Mutations in a minibinder against a PepSY domain-containing protein

The target is a PepSY domain-containing protein from Edaphobacter.

Target sequence: MTTRCYPIAALILALTLPTFAQEKKIGRSALPPVVEKAVQTETKDATVKGFAEEREHGKIFYEVETVTNGHTRDILFTSDGKIAEIEEEEAFDSLPTNVQTGLRKKASGATIEKVESLSKKGQLVAYEGTIRRNGKSAEIQVGPQGQNLAHEE

Starting binder sequence: QEPSIQWLLRLMRKSRREFRELMAQLRRFRRLRRALARQAQNSSDPDRKRELEELIEEADREMRRLIREAQQVQQRLRRDQRRLRRAERAESQ

This is the structural model for those sequences.
Amino acid sequence: MTTRCYPIAALILALTLPTFAQEKKIGRSALPPVVEKAVQTETKDATVKGFAEEREHGKIFYEVETVTNGHTRDILFTSDGKIAEIEEEEAFDSLPTNVQTGLRKKASGATIEKVESLSKKGQLVAYEGTIRRNGKSAEIQVGPQGQNLAHEE
Amino acid sequence: QEPSIQWLLRLMRKSRREFRELMAQLRRFRRLRRALARQAQNSSDPDRKRELEELIEEADREMRRLIREAQQVQQRLRRDQRRLRRAERAESQ
């Protein structure tokens, strides 16, 4: 009995995002005018990778994905053009020492592959690490000073 | 202990972005592989053909790794969708 060997092209064709009704990729022209104006302000020094419309609990949000010098910055706007969230990639070594220490403690020896700052409504609320443990990725969080958080941000 | 609905929605947004980036990387490696295959087909130098074939094998290994990562993201998205539905039911009690 021979083991079936799939060519890489067939494996790629089997890869799809599950159907989630909550996200739609869009072009810049589909942004509400007030959001597009806010996007111009927030991305004038960045490469825009794309836009998405996201529906969360009956509200519409717009996401802008950007890259500057290889670092990502993803901005979530409300439909009236206000910033709801910013997720921005940070170099681990550039983080405050207390944040580095807090993230290392939470990682418990796992490799930290990526770190992002999370701001909500213009305020830094957390730093988030993406770790890999036993081949699987997971998220860890610490507060702005590296402290444990009572709730996930 | 169930994560909040807001947390789950954010995790799923991050996973969808990760999946799209993995697929973009796969497309880039496929283009590279095609270019290398054309060069190998057009080369009459046996040493050059062998070098190109080794690069093709490396590209294939990277594509298989990316496929495995994309499959893990798909599984995580399915699981997080179930968690979201549970959290939404609990909120609406």
């Amino acid at each position: 009995m021979t083991t079936r060997c799939y060519p890489i092209a067939a494996l790629i064709l089997a890869l799809t995002l599950p159907t989630f009704a909550q996200e739609k990729k869009i072009g810049r022209s589909a942004l509400p005018p007030v959001v597009e104006k806010a996007v111009q302000t927030e991305t004038k020094d960045a490469t825009v990778k794309g836009f998405a419309e996201e529906r969360e609990h009956g509200k519409i949000f717009y996401e802008v994905e950007t890259v500057t010098n290889g670092h990502t910055r993803d901005i979530l706007f409300t439909s009236d053009g206000k910033i709801a969230e910013i997720e921005e990639e940070e170099a681990f070594d550039s983080l405050p020492t207390n944040v580095q220490t807090g993230l290392r403690k939470k990682a418990s020896g796992a490799t930290i592959e990526k770190v992002e700052s999370l701001s909500k409504k213009g305020q830094l609320v957390a730093y988030e690490g993406t770790i890999r443990r036993n081949g699987k990725s997971a998220e860890i969080q610490v507060g702005p000073q590296g402290q444990n958080l009572a709730h996930e941000e | 202990q169930e994560p909040s609905i807001q947390w789950l929605l954010r995790l799923m947004r991050k996973s969808r972005r990760e999946f799209r980036e993995l697929m973009a990387q796969l497309r880039r490696f496929r283009r590279l592989r095609r270019a290398l295959a054309r060069q190998a087909q057009n080369s009459s130098d046996p040493d050059r053909k062998r070098e190109l074939e080794e690069l093709i094998e490396e590209a294939d290994r990277e594509m298989r790794r990316l496929i495995r990562e994309a499959q893990q993201v798909q599984q995580r998205l399915r699981r997080d969708q179930r968690r979201l539905r549970r959290a939404e039911r609990a909120e609406s009690q």

All structures and binding effects here are computed predictions, not measurements.

1. Problem: The starting binder is the first baseline. What do I67L, Q74R and E88L do in its second helix? Solution: The variant is predicted to bind worse and is dropped. In the baseline, I67 nestles against target L11, I12 and L15, Q74 meets L15 and hydrogen-bonds to the T16 backbone, and E88 grazes target H57. Altered shape or added charge may disturb the hydrophobic patch, but the variant has no reliable model to check.

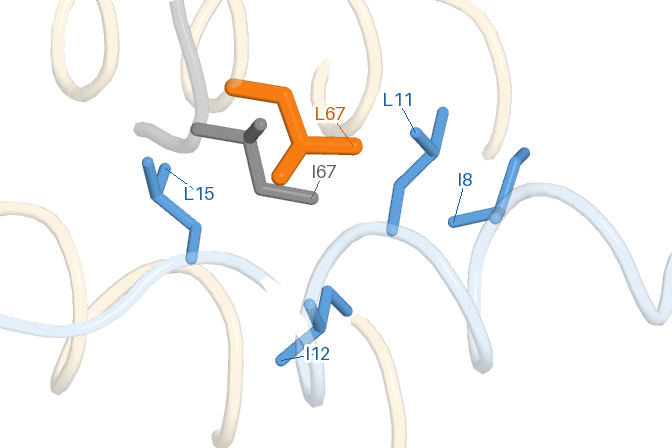
I67L beside target I8, L11, I12 and L15, with the old side chain gray, the new one orange and target residues blue. Only one of the repeated predictions is pictured each time, with dashes for its possible hydrogen bonds; the text goes by what most predictions agree on, which may be fewer bonds.

2. Problem: How does the binder fare with F19Q in helix 1 and R76E in helix 2? Solution: A weaker binder is expected, so the baseline stays. F19 lies against target L15, T16 and L17, and R76 hydrogen-bonds to target S137. The variant's placement is uncertain, but polar glutamine plausibly covers those leucines less well than an aromatic ring.

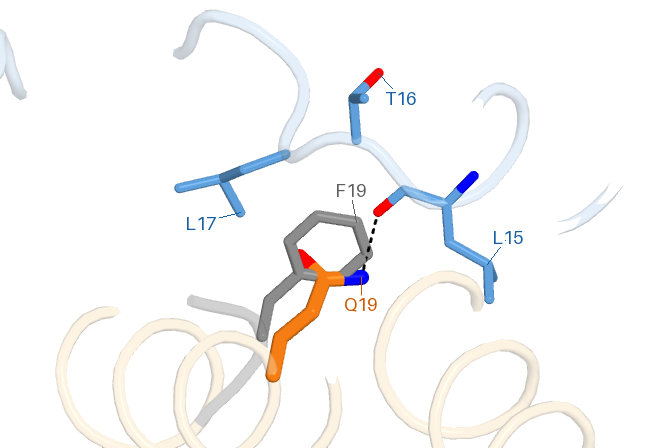
F19Q with target L15, T16 and L17.

3. Problem: What follows from R17K in helix 1 with Q74I in helix 2? Solution: Predicted binding is about the same, and neither mutation is kept. Like arginine, K17 forms salt bridges with target E63 and D74, though it loses E87. Binder I74 gives up the bond to the target T16 backbone, keeps L15 and adds P18. Retaining positive charge at 17 and packing at 74 seems sufficient.

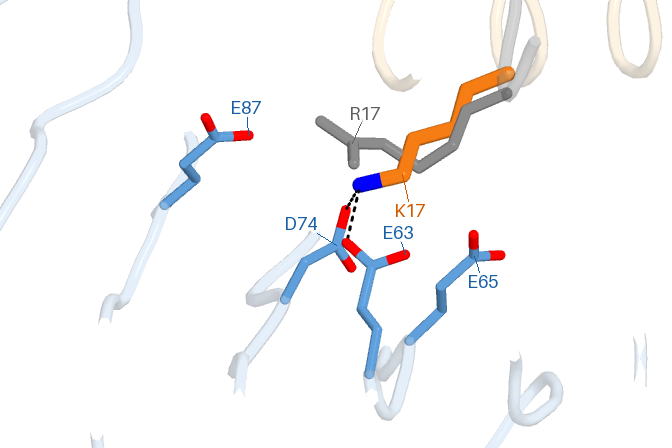
R17K with target E63, E65, D74 and E87.

4. Problem: What is the effect of R10E in helix 1 and R64Y in helix 2? Solution: This variant is predicted to bind far worse and is discarded. Baseline R10 pairs with target E87 and E128, touches L118 and hydrogen-bonds to the E153 backbone, while R64 rests on target I8. No dependable complex emerges. Repulsion between E10 and the target's glutamates is a likely cause, although R64Y may contribute.

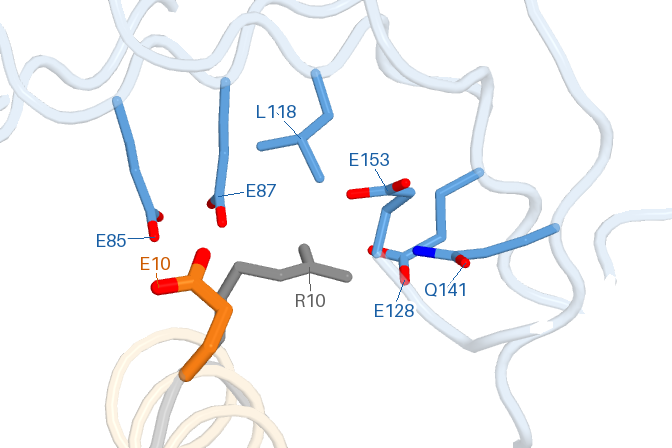
R10E, overlaid on the baseline pose, with target E85, E87, L118, E128, Q141 and E153.

5. Problem: How do Q72E and D80Y, both in helix 2, affect binding? Solution: The variant is predicted to bind better and becomes the baseline. Q72 only brushes target R132 and G135, whereas E72 hydrogen-bonds to the S137 backbone. Position 80 has no lasting target contact before or after. The new bond may help secure helix 2, though its effect cannot be separated from that of Y80.

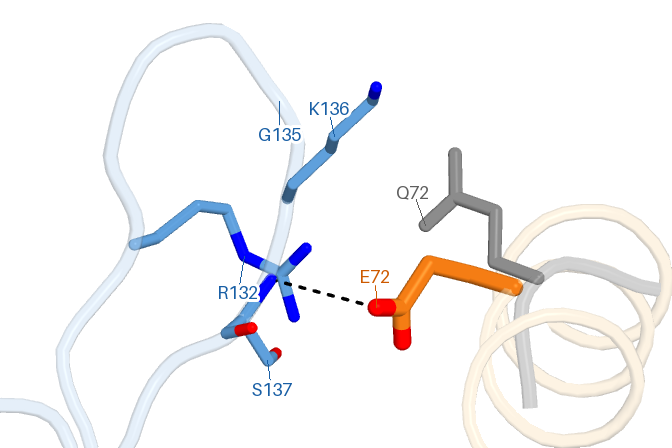
Q72E with target R132, G135, K136 and S137.

6. Problem: What happens with K14Q in helix 1 and R85G in helix 2? Solution: A much weaker binder is expected, and the baseline stands. K14 forms salt bridges with target E116, E128 and E139, while R85 just skims target F20. The variant cannot be placed reliably. Neutral glutamine would forfeit the charge pairing, and glycine may loosen the helix.

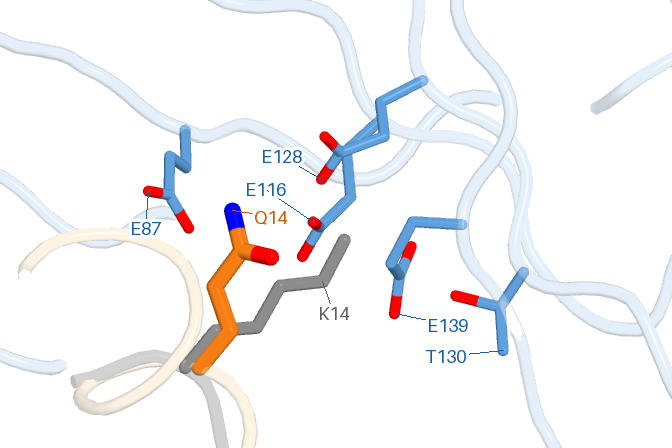
K14Q, overlaid on the baseline pose, with target E87, E116, E128, T130 and E139.

7. Problem: How does helix 1 respond to R17H and R30I? Solution: The pair is predicted to bind far worse and is set aside. Baseline R17 bridges to target E63, D74 and E87, and R30 leans on target I12. The new arrangement is unresolved, but histidine, short and mostly uncharged, probably cannot serve this acidic cluster as arginine or lysine does.

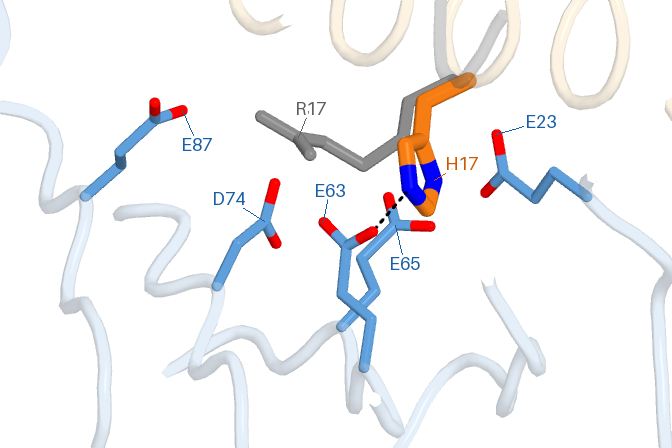
R17H with target E23, E63, E65, D74 and E87.

8. Problem: What comes of R17F in helix 1 with A70R in helix 2? Solution: Predicted binding is much worse, so neither carries forward. Phenylalanine cannot reproduce R17's salt bridges to the target, and a long, charged side chain replaces the small A70 that sits against target L15. Either mismatch could be responsible, and no trustworthy model distinguishes them.

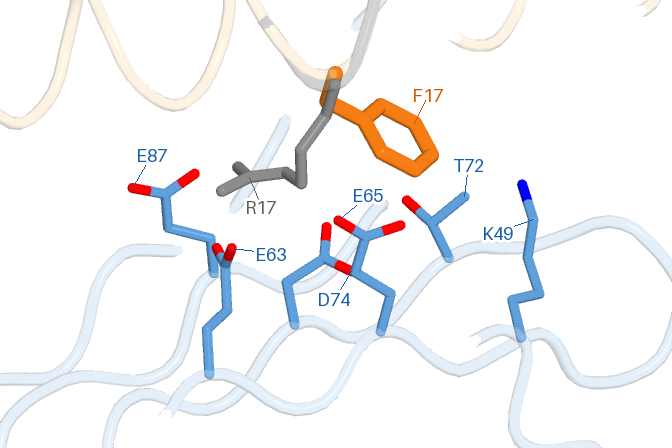
R17F, overlaid on the baseline pose, with target K49, E63, E65, T72, D74 and E87.

9. Problem: What results from W7F in helix 1 and Q81H in helix 2? Solution: This is expected to be a stronger binder, and both mutations join the baseline. W7 contacts target E152, while F7 contacts E153 as well. H81 lies against target F20, as Q81 does. Elsewhere, binder R16 and L77 gain target A21, though R16 loses its salt bridge to E23. The smaller ring may fit the target's C-terminus better, or histidine may suit the aromatic F20.

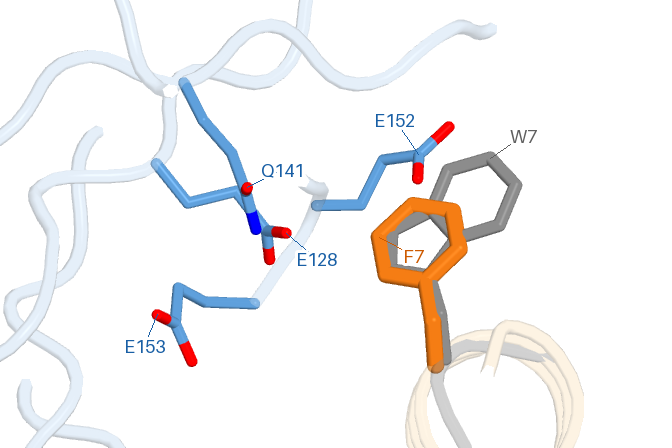
W7F with target E128, Q141, E152 and E153.

10. Problem: How does the binder fare with L9Y in helix 1 plus K49I and D60N in helix 2? Solution: It is predicted to bind better, making this the new baseline. L9 touches target E56, and Y9 extends that contact to H57, hydrogen-bonding to its backbone. Binder position 49 still makes no steady target contact, and N60 meets target I8 as D60 does. Binder Q6, R13 and E91 gain polar links to target E85, E63 and H57, respectively. Tyrosine's reach and hydrogen bonding offer a plausible explanation, but no mutation is tested alone.

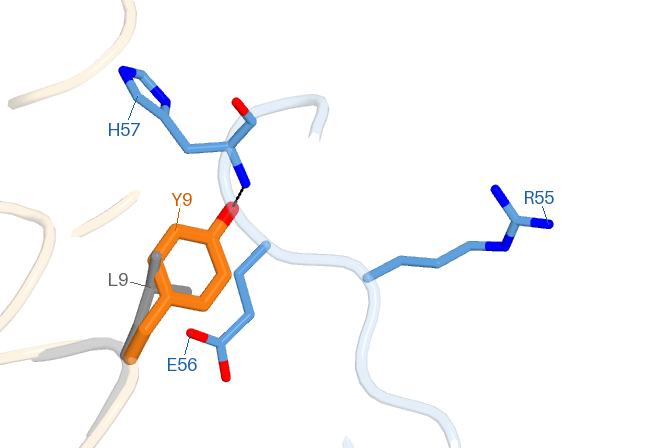
L9Y with target R55, E56 and H57.

11. Problem: What do R17H in helix 1 and E72N in helix 2 do together? Solution: The variant is expected to be a far weaker binder and is not kept. It docks differently, and H17 holds no steady contact in place of R17's salt bridges. Binder residue 72 leaves target K136 and S137, instead hydrogen-bonding to K120 and the E152 backbone and touching E153. Losing the charged anchor at 17 may permit this shift.

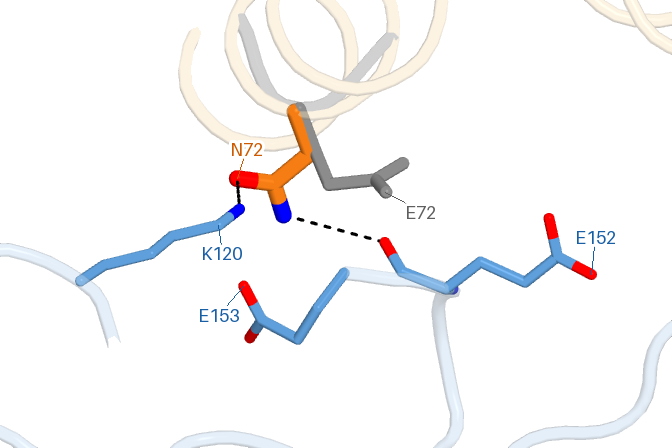
E72N with target K120, E152 and E153, with the baseline binder overlaid on the variant's pose.

12. Problem: What is the effect of R13K in helix 1 and L77M in helix 2? Solution: The binder is predicted to bind much worse, leaving the baseline unchanged. R13 pairs with target E56, E63 and E85 and lies against E54 and L76, while L77 contacts target L17 and A21. The variant finds no convincing placement. Lysine keeps the charge but may not span these acids like arginine's broad tip, and flexible methionine could also pack less well.

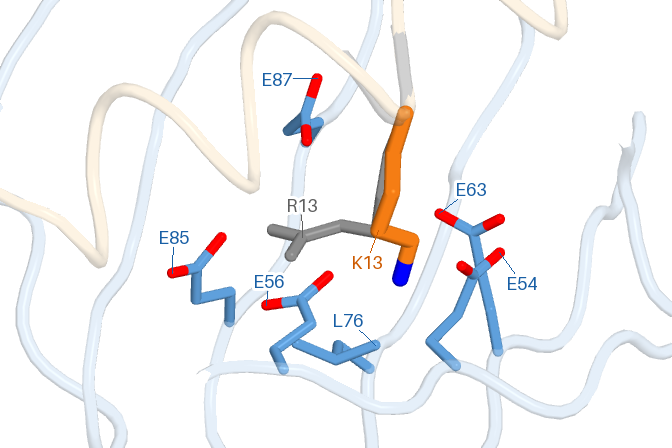
R13K, overlaid on the baseline pose, with target E54, E56, E63, L76, E85 and E87.

13. Problem: What follows from K14Q in helix 1 with I67M in helix 2? Solution: A far weaker binder is expected, and both mutations are dropped. Baseline K14 adds a hydrogen bond with target T130 to its salt bridges, and I67 fits against target L11, I12 and L15. The variant's geometry is uncertain. Results resemble earlier variants at both positions, suggesting that lysine's charge, isoleucine's shape or both matter.

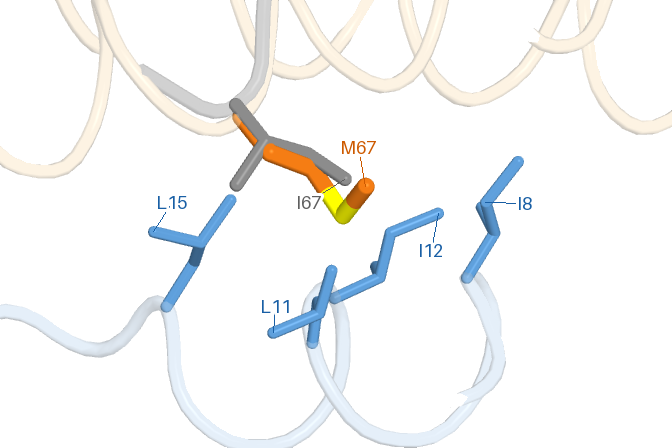
I67M, overlaid on the baseline pose, with target I8, L11, I12 and L15.

14. Problem: How do R13L in helix 1 and E88P in helix 2 affect binding? Solution: Predicted binding is far worse, so the baseline holds. Leucine cannot pair with the target acids surrounding R13. Proline removes E88's hydrogen bond to target H57 and may distort the helix. Without a credible complex, both explanations remain inferences.

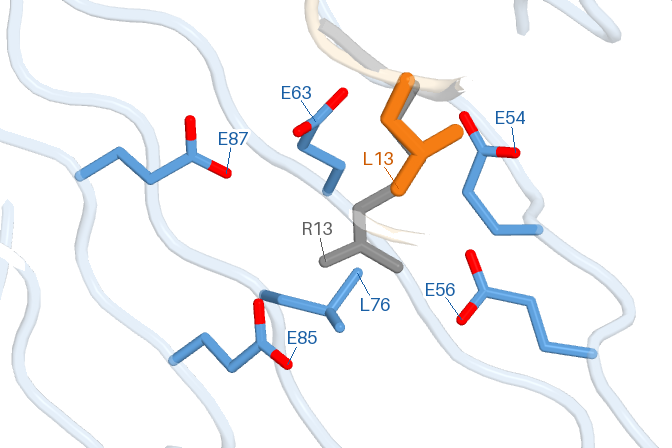
R13L, overlaid on the baseline pose, with target E54, E56, E63, L76, E85 and E87.

15. Problem: What happens with R16N and R17Y in helix 1 plus E72Q in helix 2? Solution: This variant is predicted to bind much worse and is discarded. Baseline R16 lies along target A21, Q22 and E23 and pairs with E54, R17 engages its acidic cluster, and E72 meets target K136 and S137. All three mutations remove charge. No reliable model results, but losing the arginines probably weakens attraction to the acidic surface.

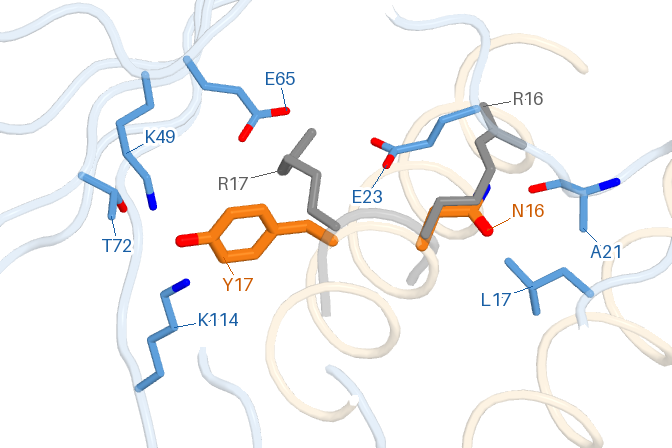
R17Y and R16N, overlaid on the baseline pose, with target L17, A21, E23, K49, E65, T72 and K114.

The best design is variant 10, carrying W7F, L9Y, K49I, D60N, Q72E, D80Y and Q81H. It is predicted to bind far better than the starting binder, with a confidently modelled interface.

Final binder sequence: QEPSIQFLYRLMRKSRREFRELMAQLRRFRRLRRALARQAQNSSDPDRIRELEELIEEANREMRRLIREAQEVQQRLRRYHRRLRRAERAESQ

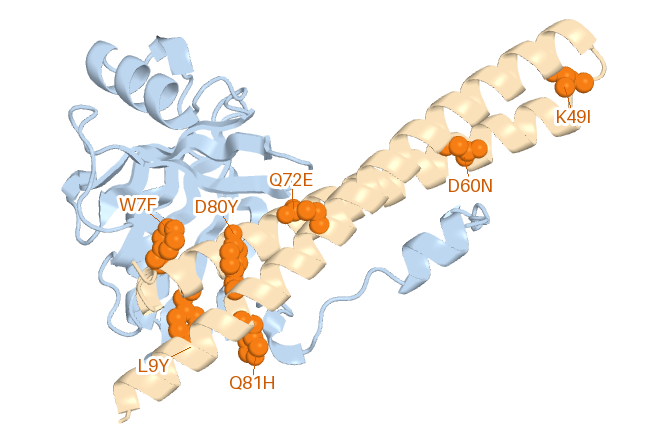
The final complex, with the target pale blue, the binder pale orange and side chains that differ from the start as orange spheres.

The predictions favor a binder whose first helix presents long, positive side chains to the target's acidic strands: R10, R13, K14, R16 and R17, with lysine apparently tolerated at 17. They also favor close packing on the target's hydrophobic stretch from I8 to L17, through binder F19, I67, a small A70 and L77. Around these, the preferred combination has F7 at the target's C-terminus, Y9 by target H57, E72 by target S137 and H81 on target F20.

The predictions argue against removing or reversing helix 1's positive charges at the interface, putting rings at 17, or adding charged bulk beside target L15. Even conservative swaps at 13, 67 and 77 deserve caution. Because every variant combines mutations, each single-position preference remains an inference.